User: The target is the PqqA binding protein from Kluyvera intermedia, and the binder is a nanobody.

Target sequence: MKDNVIPAFRRGYRMQWEAAQDSHVVLYPEGMAKLNETAVAILELVDGKQDVAAIVATLDARFPDAGGVGDDVKEFLQSAIEQKWIQCREPE

Starting nanobody: EVQLVESGGGLVQPGRSLTLSCAASGFSISMNDVGWYRQAPGKQRELVAAIIFSRKKYADSVKGRFTISRDNAKNSIYLQMNSLRPEDTALYYCAASGFNDEDDYWGQGTQVTVSS

What is the site like?

Expert: It is mostly helical, spanning roughly target L35 to I42 and F63 to W85, and mixes acidic and hydrophobic side chains. Every structure and outcome here is computed, with nothing measured.

User: The first step is M31L+N32A+D33E, in CDR1. What happens?

Expert: It probably ranks worse than the start. It swaps one hydrophobe for another, removes an amide and lengthens an acid, but neither design docks reliably enough to compare contacts.

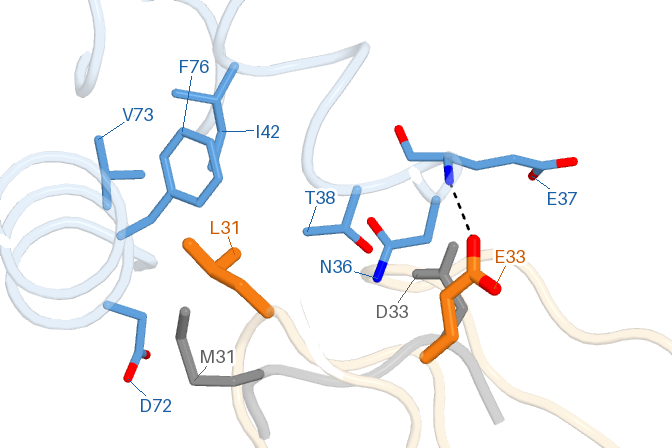
M31L and D33E near target N36, T38 and F76, with old side chains gray, new ones orange and target residues blue. In every panel, a dashed line is a polar contact in that particular model; some don't hold up in repeat predictions, and the text doesn't count them.

User: And D33E+F53L+S54T+F99G?

Expert: Predicted affinity probably decreases. CDR2 and CDR3 each lose an aromatic ring, and the nanobody's placement stays uncertain.

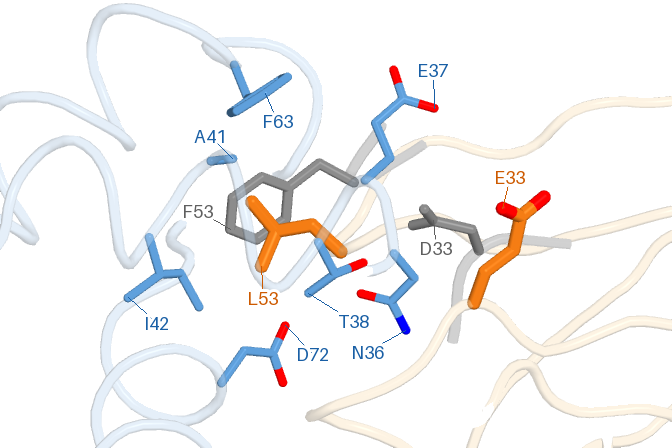
F53L and D33E with target E37, T38 and F63.

User: What about D33I+I52V+R55W+N100S?

Expert: This likely ranks worse too. It replaces charges in CDR1 and CDR2 with hydrophobic groups, yet no dependable interface emerges.

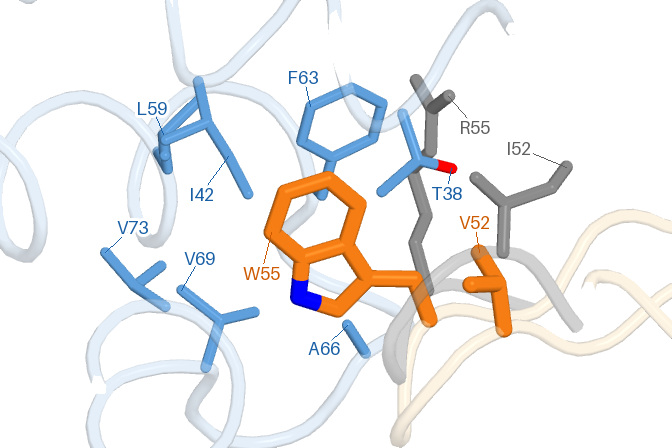
R55W and I52V near target I42, L59 and F63, with the old binder overlaid on the new pose.

User: And D33R+S54L+S97H+E102Y?

Expert: Again, the ranking is probably worse, so the start remains the current lead. Two acids are gone, but there are no trustworthy contacts to explain the result.

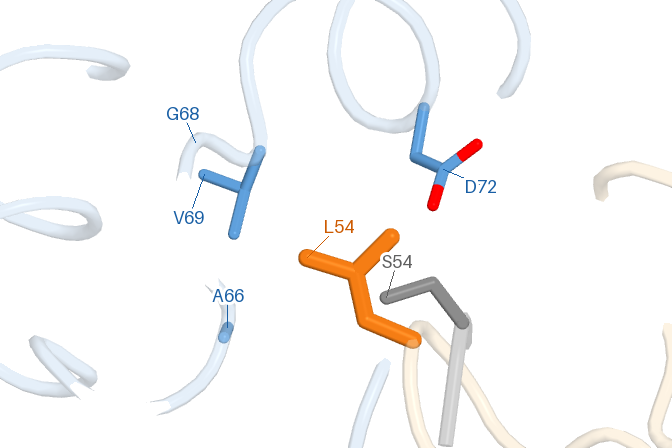
S54L near target A66, V69 and D72, with the old binder overlaid on the new pose.

User: What does S30K+N100V+D101P+E102P do?

Expert: Predicted affinity increases, making this the current lead. A defined pose appears: in CDR1, K30 forms a salt bridge with target E75, while in CDR3, V100 rests against target Q83 and P102 against target K34. Binder P101 has no consistent partner. Adding a positive charge and removing two acids may suit this acidic site, and the prolines may stiffen the loop, but no substitution is tested alone.

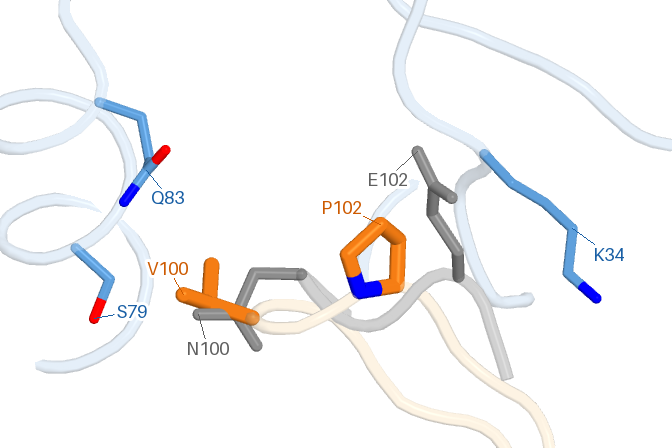
N100V and E102P with target K34, S79 and Q83.

User: From there, how does D33E+I52V+F99G fare?

Expert: The ranking is essentially unchanged, and the current lead stays. Binder F99 lies against target A39, F76, S79, A80 and W85, whereas glycine only grazes F76. Binder D33 hydrogen-bonds to the backbone of target E37 and T38; E33 keeps the E37 bond but sits near that residue's negative charge. Binder V52, like I52, touches target E37. The pose shifts, and new contacts from binder K30 to target A66 and G68 may help offset the lost ring.

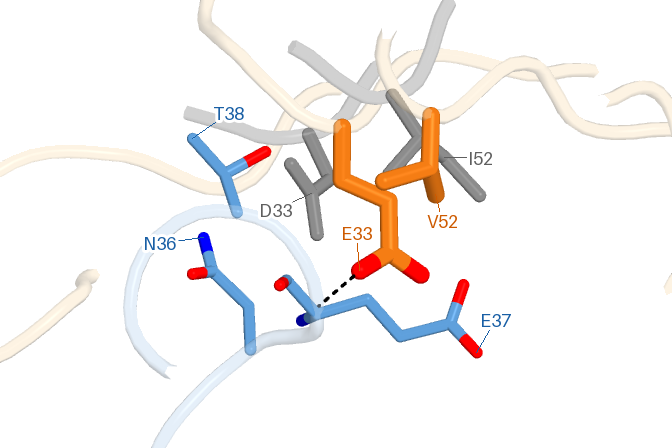
D33E and I52V with target N36, E37 and T38.

User: And K30R+D33N+F99L+V100H?

Expert: It ranks far worse, and the pose becomes unreliable. Neutralizing binder D33 may weaken its hydrogen bonds to the target backbone, and leucine may fit the F99 patch less well, though the causes cannot be separated.

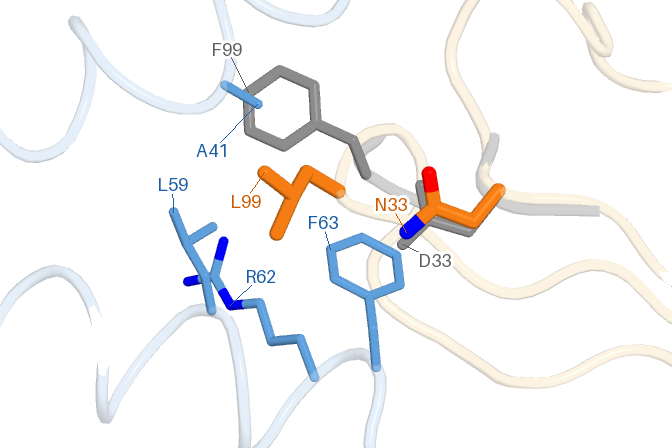
F99L and D33N with target A41, L59 and F63, with the old binder overlaid on the new pose.

User: What about M31T+V100Q+P102D?

Expert: Predicted affinity decreases sharply. In the current lead, M31 touches target D72 and F76, V100 meets target Q83, and P102 meets target K34. All three become more polar, which may be why the docking is no longer credible.

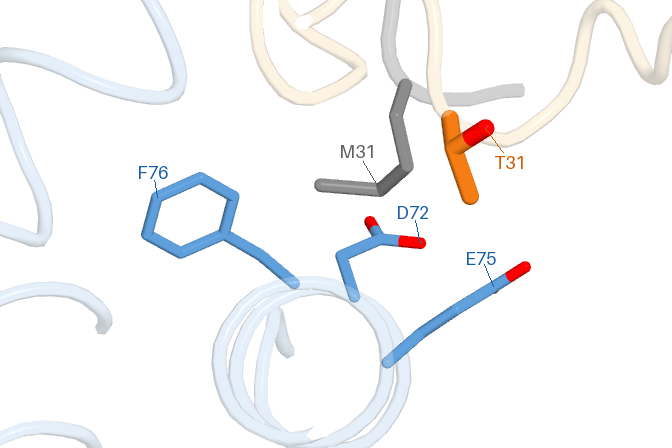
M31T with target D72, E75 and F76.

User: And D33E+S54T+F99G?

Expert: This step ranks worse, with no settled placement. It differs from the earlier neutral step in carrying S54T instead of I52V. Binder S54 sits against target A66, where a branched threonine might fit poorly, or V52 might have helped accommodate the shared substitutions.

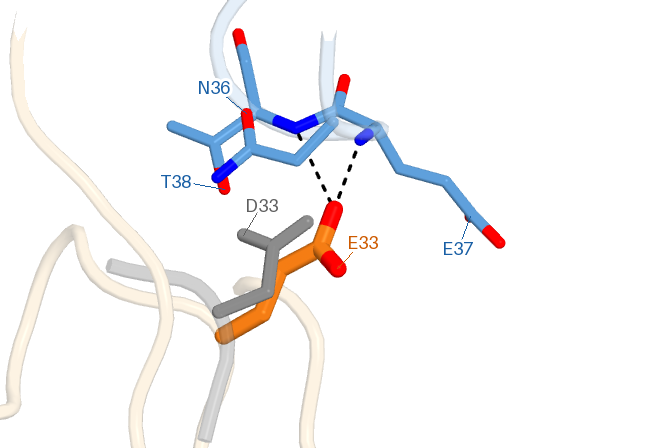
D33E with target N36, E37 and T38.

User: How about K30R+D33S+F99L+V100S?

Expert: There is a large decrease in predicted affinity, and the pose is lost. Serine may be too short to replace binder D33's hydrogen bonds and too polar to replace V100's packing. K30R and F99L recur from an earlier steep drop, so they are also suspects.

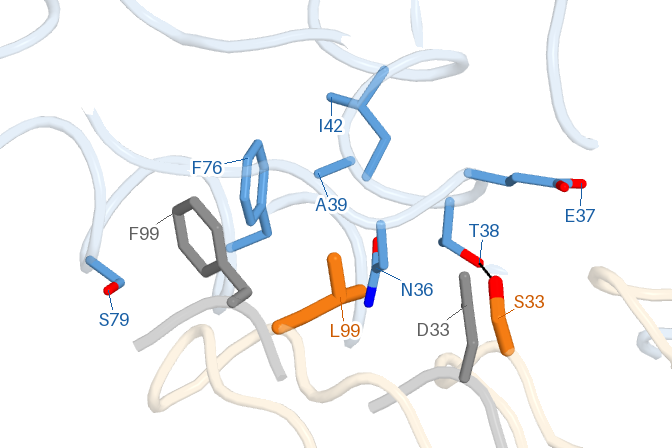
F99L and D33S with target N36, T38 and F76.

User: What does M31L+G98R+F99G do?

Expert: It ranks better and becomes the current lead. The pose shifts, and binder L31 nestles among target T38, V69, D72 and V73, where methionine met D72 and F76. Binder R98 only brushes target N36 and E75, and G99 gives up the ring's broad contact. Elsewhere, binder K57 gains a salt bridge with target E37. Leucine's fit may outweigh the lost ring, although M31L brought no evident gain in the first step's combination.

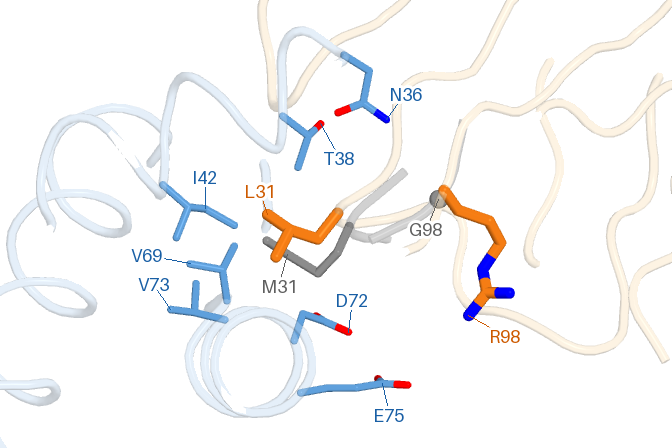
M31L and G98R near target T38, V69 and E75, with the old binder overlaid on the new pose.

User: And D33E+F53L+S97D?

Expert: Predicted affinity increases greatly, so this is now the current lead. Binder E33 keeps the hydrogen bonds to the backbone of target E37 and T38, losing the one to the T38 side chain. In CDR2, L53 retains target T38, A41 and F63, trading L59 for E37. In CDR3, D97 bonds to target N36 as serine did.

These small differences hardly explain the gain. It may reflect better seating of CDR1, whose backbone gains hydrogen bonds from K30 to target D72 and from L31 to target T38 and D72, even as binder K30 and K57 lose salt bridges.

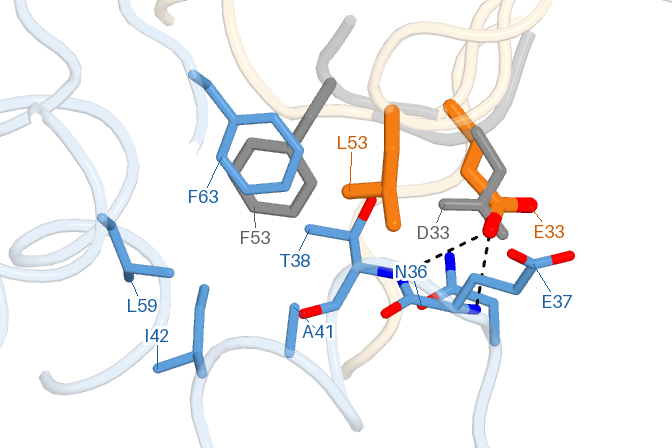
F53L and D33E with target E37, T38, A41 and F63.

User: What about K30E+D97H+V100L?

Expert: It ranks far worse and has no dependable pose. Binder K30 lies by target A66, G68 and D72, where glutamate could be repelled. Histidine may disrupt the bonds to target N36. Binder V100 now occupies the patch of target F76, S79, A80 and W85, which leucine might crowd.

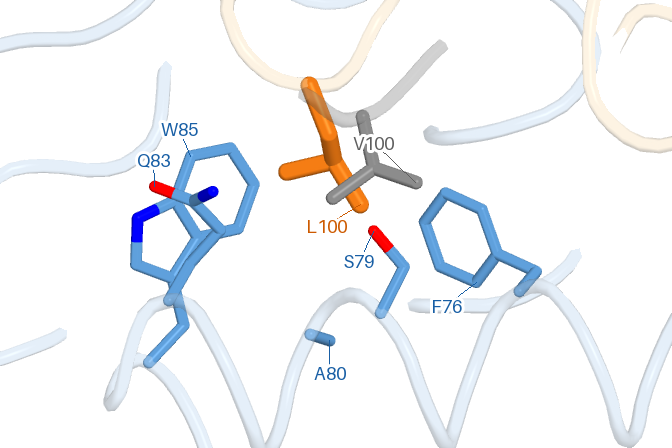
V100L with target F76, S79, A80 and W85.

User: And E33K+R98S+P101L?

Expert: Predicted affinity decreases steeply, and the placement becomes uncertain. Lysine reverses the charge facing the backbone of target E37 and T38. Serine probably cannot reach target S79, which R98 now hydrogen-bonds to, and leucine replaces a rigid proline resting on target Q83 and W85.

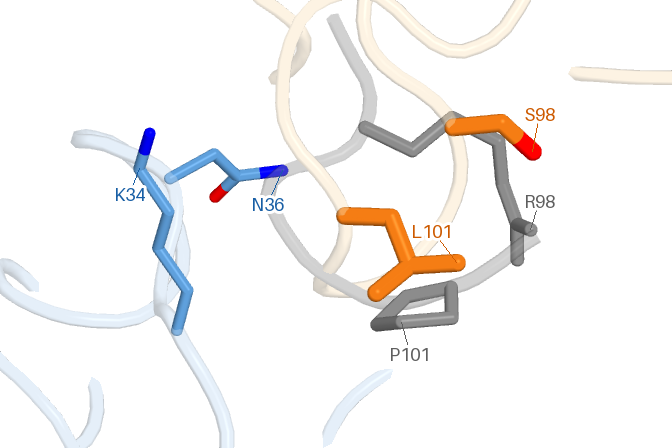
P101L and R98S near target K34 and N36, with the old binder overlaid on the new pose.

User: How does E33Y+L53I+P101S fare?

Expert: The ranking is much worse, with no reliable interface. Tyrosine may be too bulky for binder E33's niche, isoleucine branches differently against target A41 and F63, and serine may loosen CDR3.

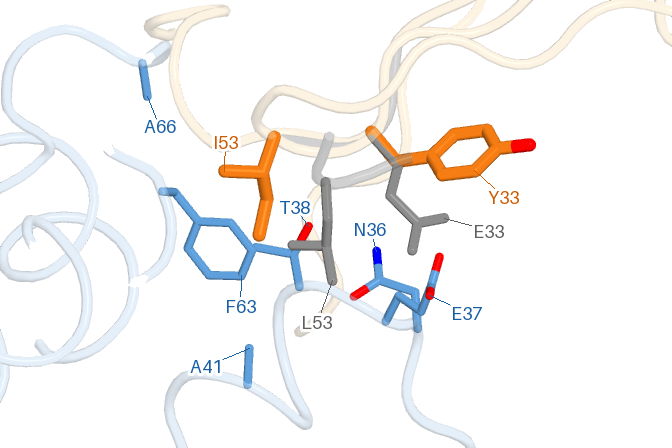
L53I and E33Y with target E37, T38, A41 and F63.

User: And S28D+L31I+P101Q?

Expert: Predicted affinity decreases greatly, and the docking is again unresolved. Binder S28 hydrogen-bonds to target D72 and E75, so aspartate would put an acid beside two others. Isoleucine may disturb L31's fit against target I42, F63, V69 and D72, while glutamine removes the proline's constraint.

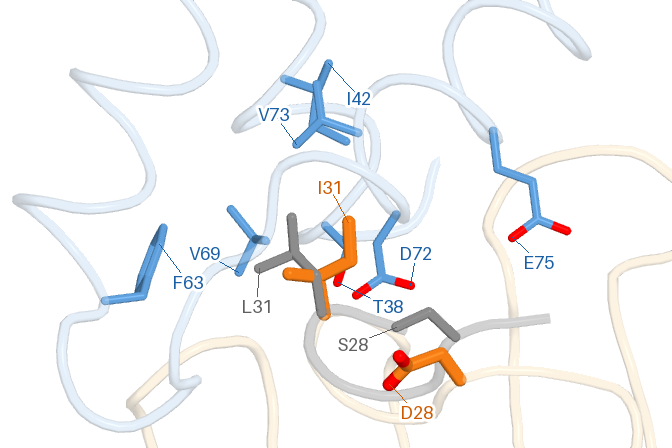
L31I and S28D with target I42, V69, D72 and E75.

User: Which design is best overall?

Expert: The one carrying S30K+M31L+D33E+F53L+S97D+G98R+F99G+N100V+D101P+E102P. It ranks far better than the start, with a moderately confident predicted interface.

Its sequence: EVQLVESGGGLVQPGRSLTLSCAASGFSIKLNEVGWYRQAPGKQRELVAAIILSRKKYADSVKGRFTISRDNAKNSIYLQMNSLRPEDTALYYCAADRGVPPDDYWGQGTQVTVSS

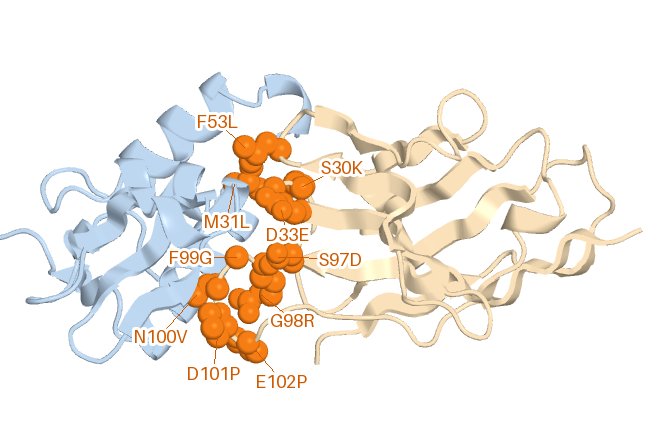
The final complex, with the target pale blue, the binder pale orange and side chains that differ from the start as orange spheres.

User: What does this target want from a binder?

Expert: The predictions favor leucines at binder positions 31 and 53, against the surface around target T38 and F63, and compact V100 and P101 by target W85. They favor an acid at binder 33 facing the backbone of target E37 and T38, and a small hydrogen-bonding residue at binder 97 for target N36. Binder S28 and K30 engage the region around target D72, while binder R55 pairs with target E37 and binder R98 with target S79.

They disfavor combinations that put acids at binder 28 or 30, remove the acid at 33, place isoleucine at 31 or 53, or replace V100 or P101. Because the substitutions all come in groups, each preference remains an inference.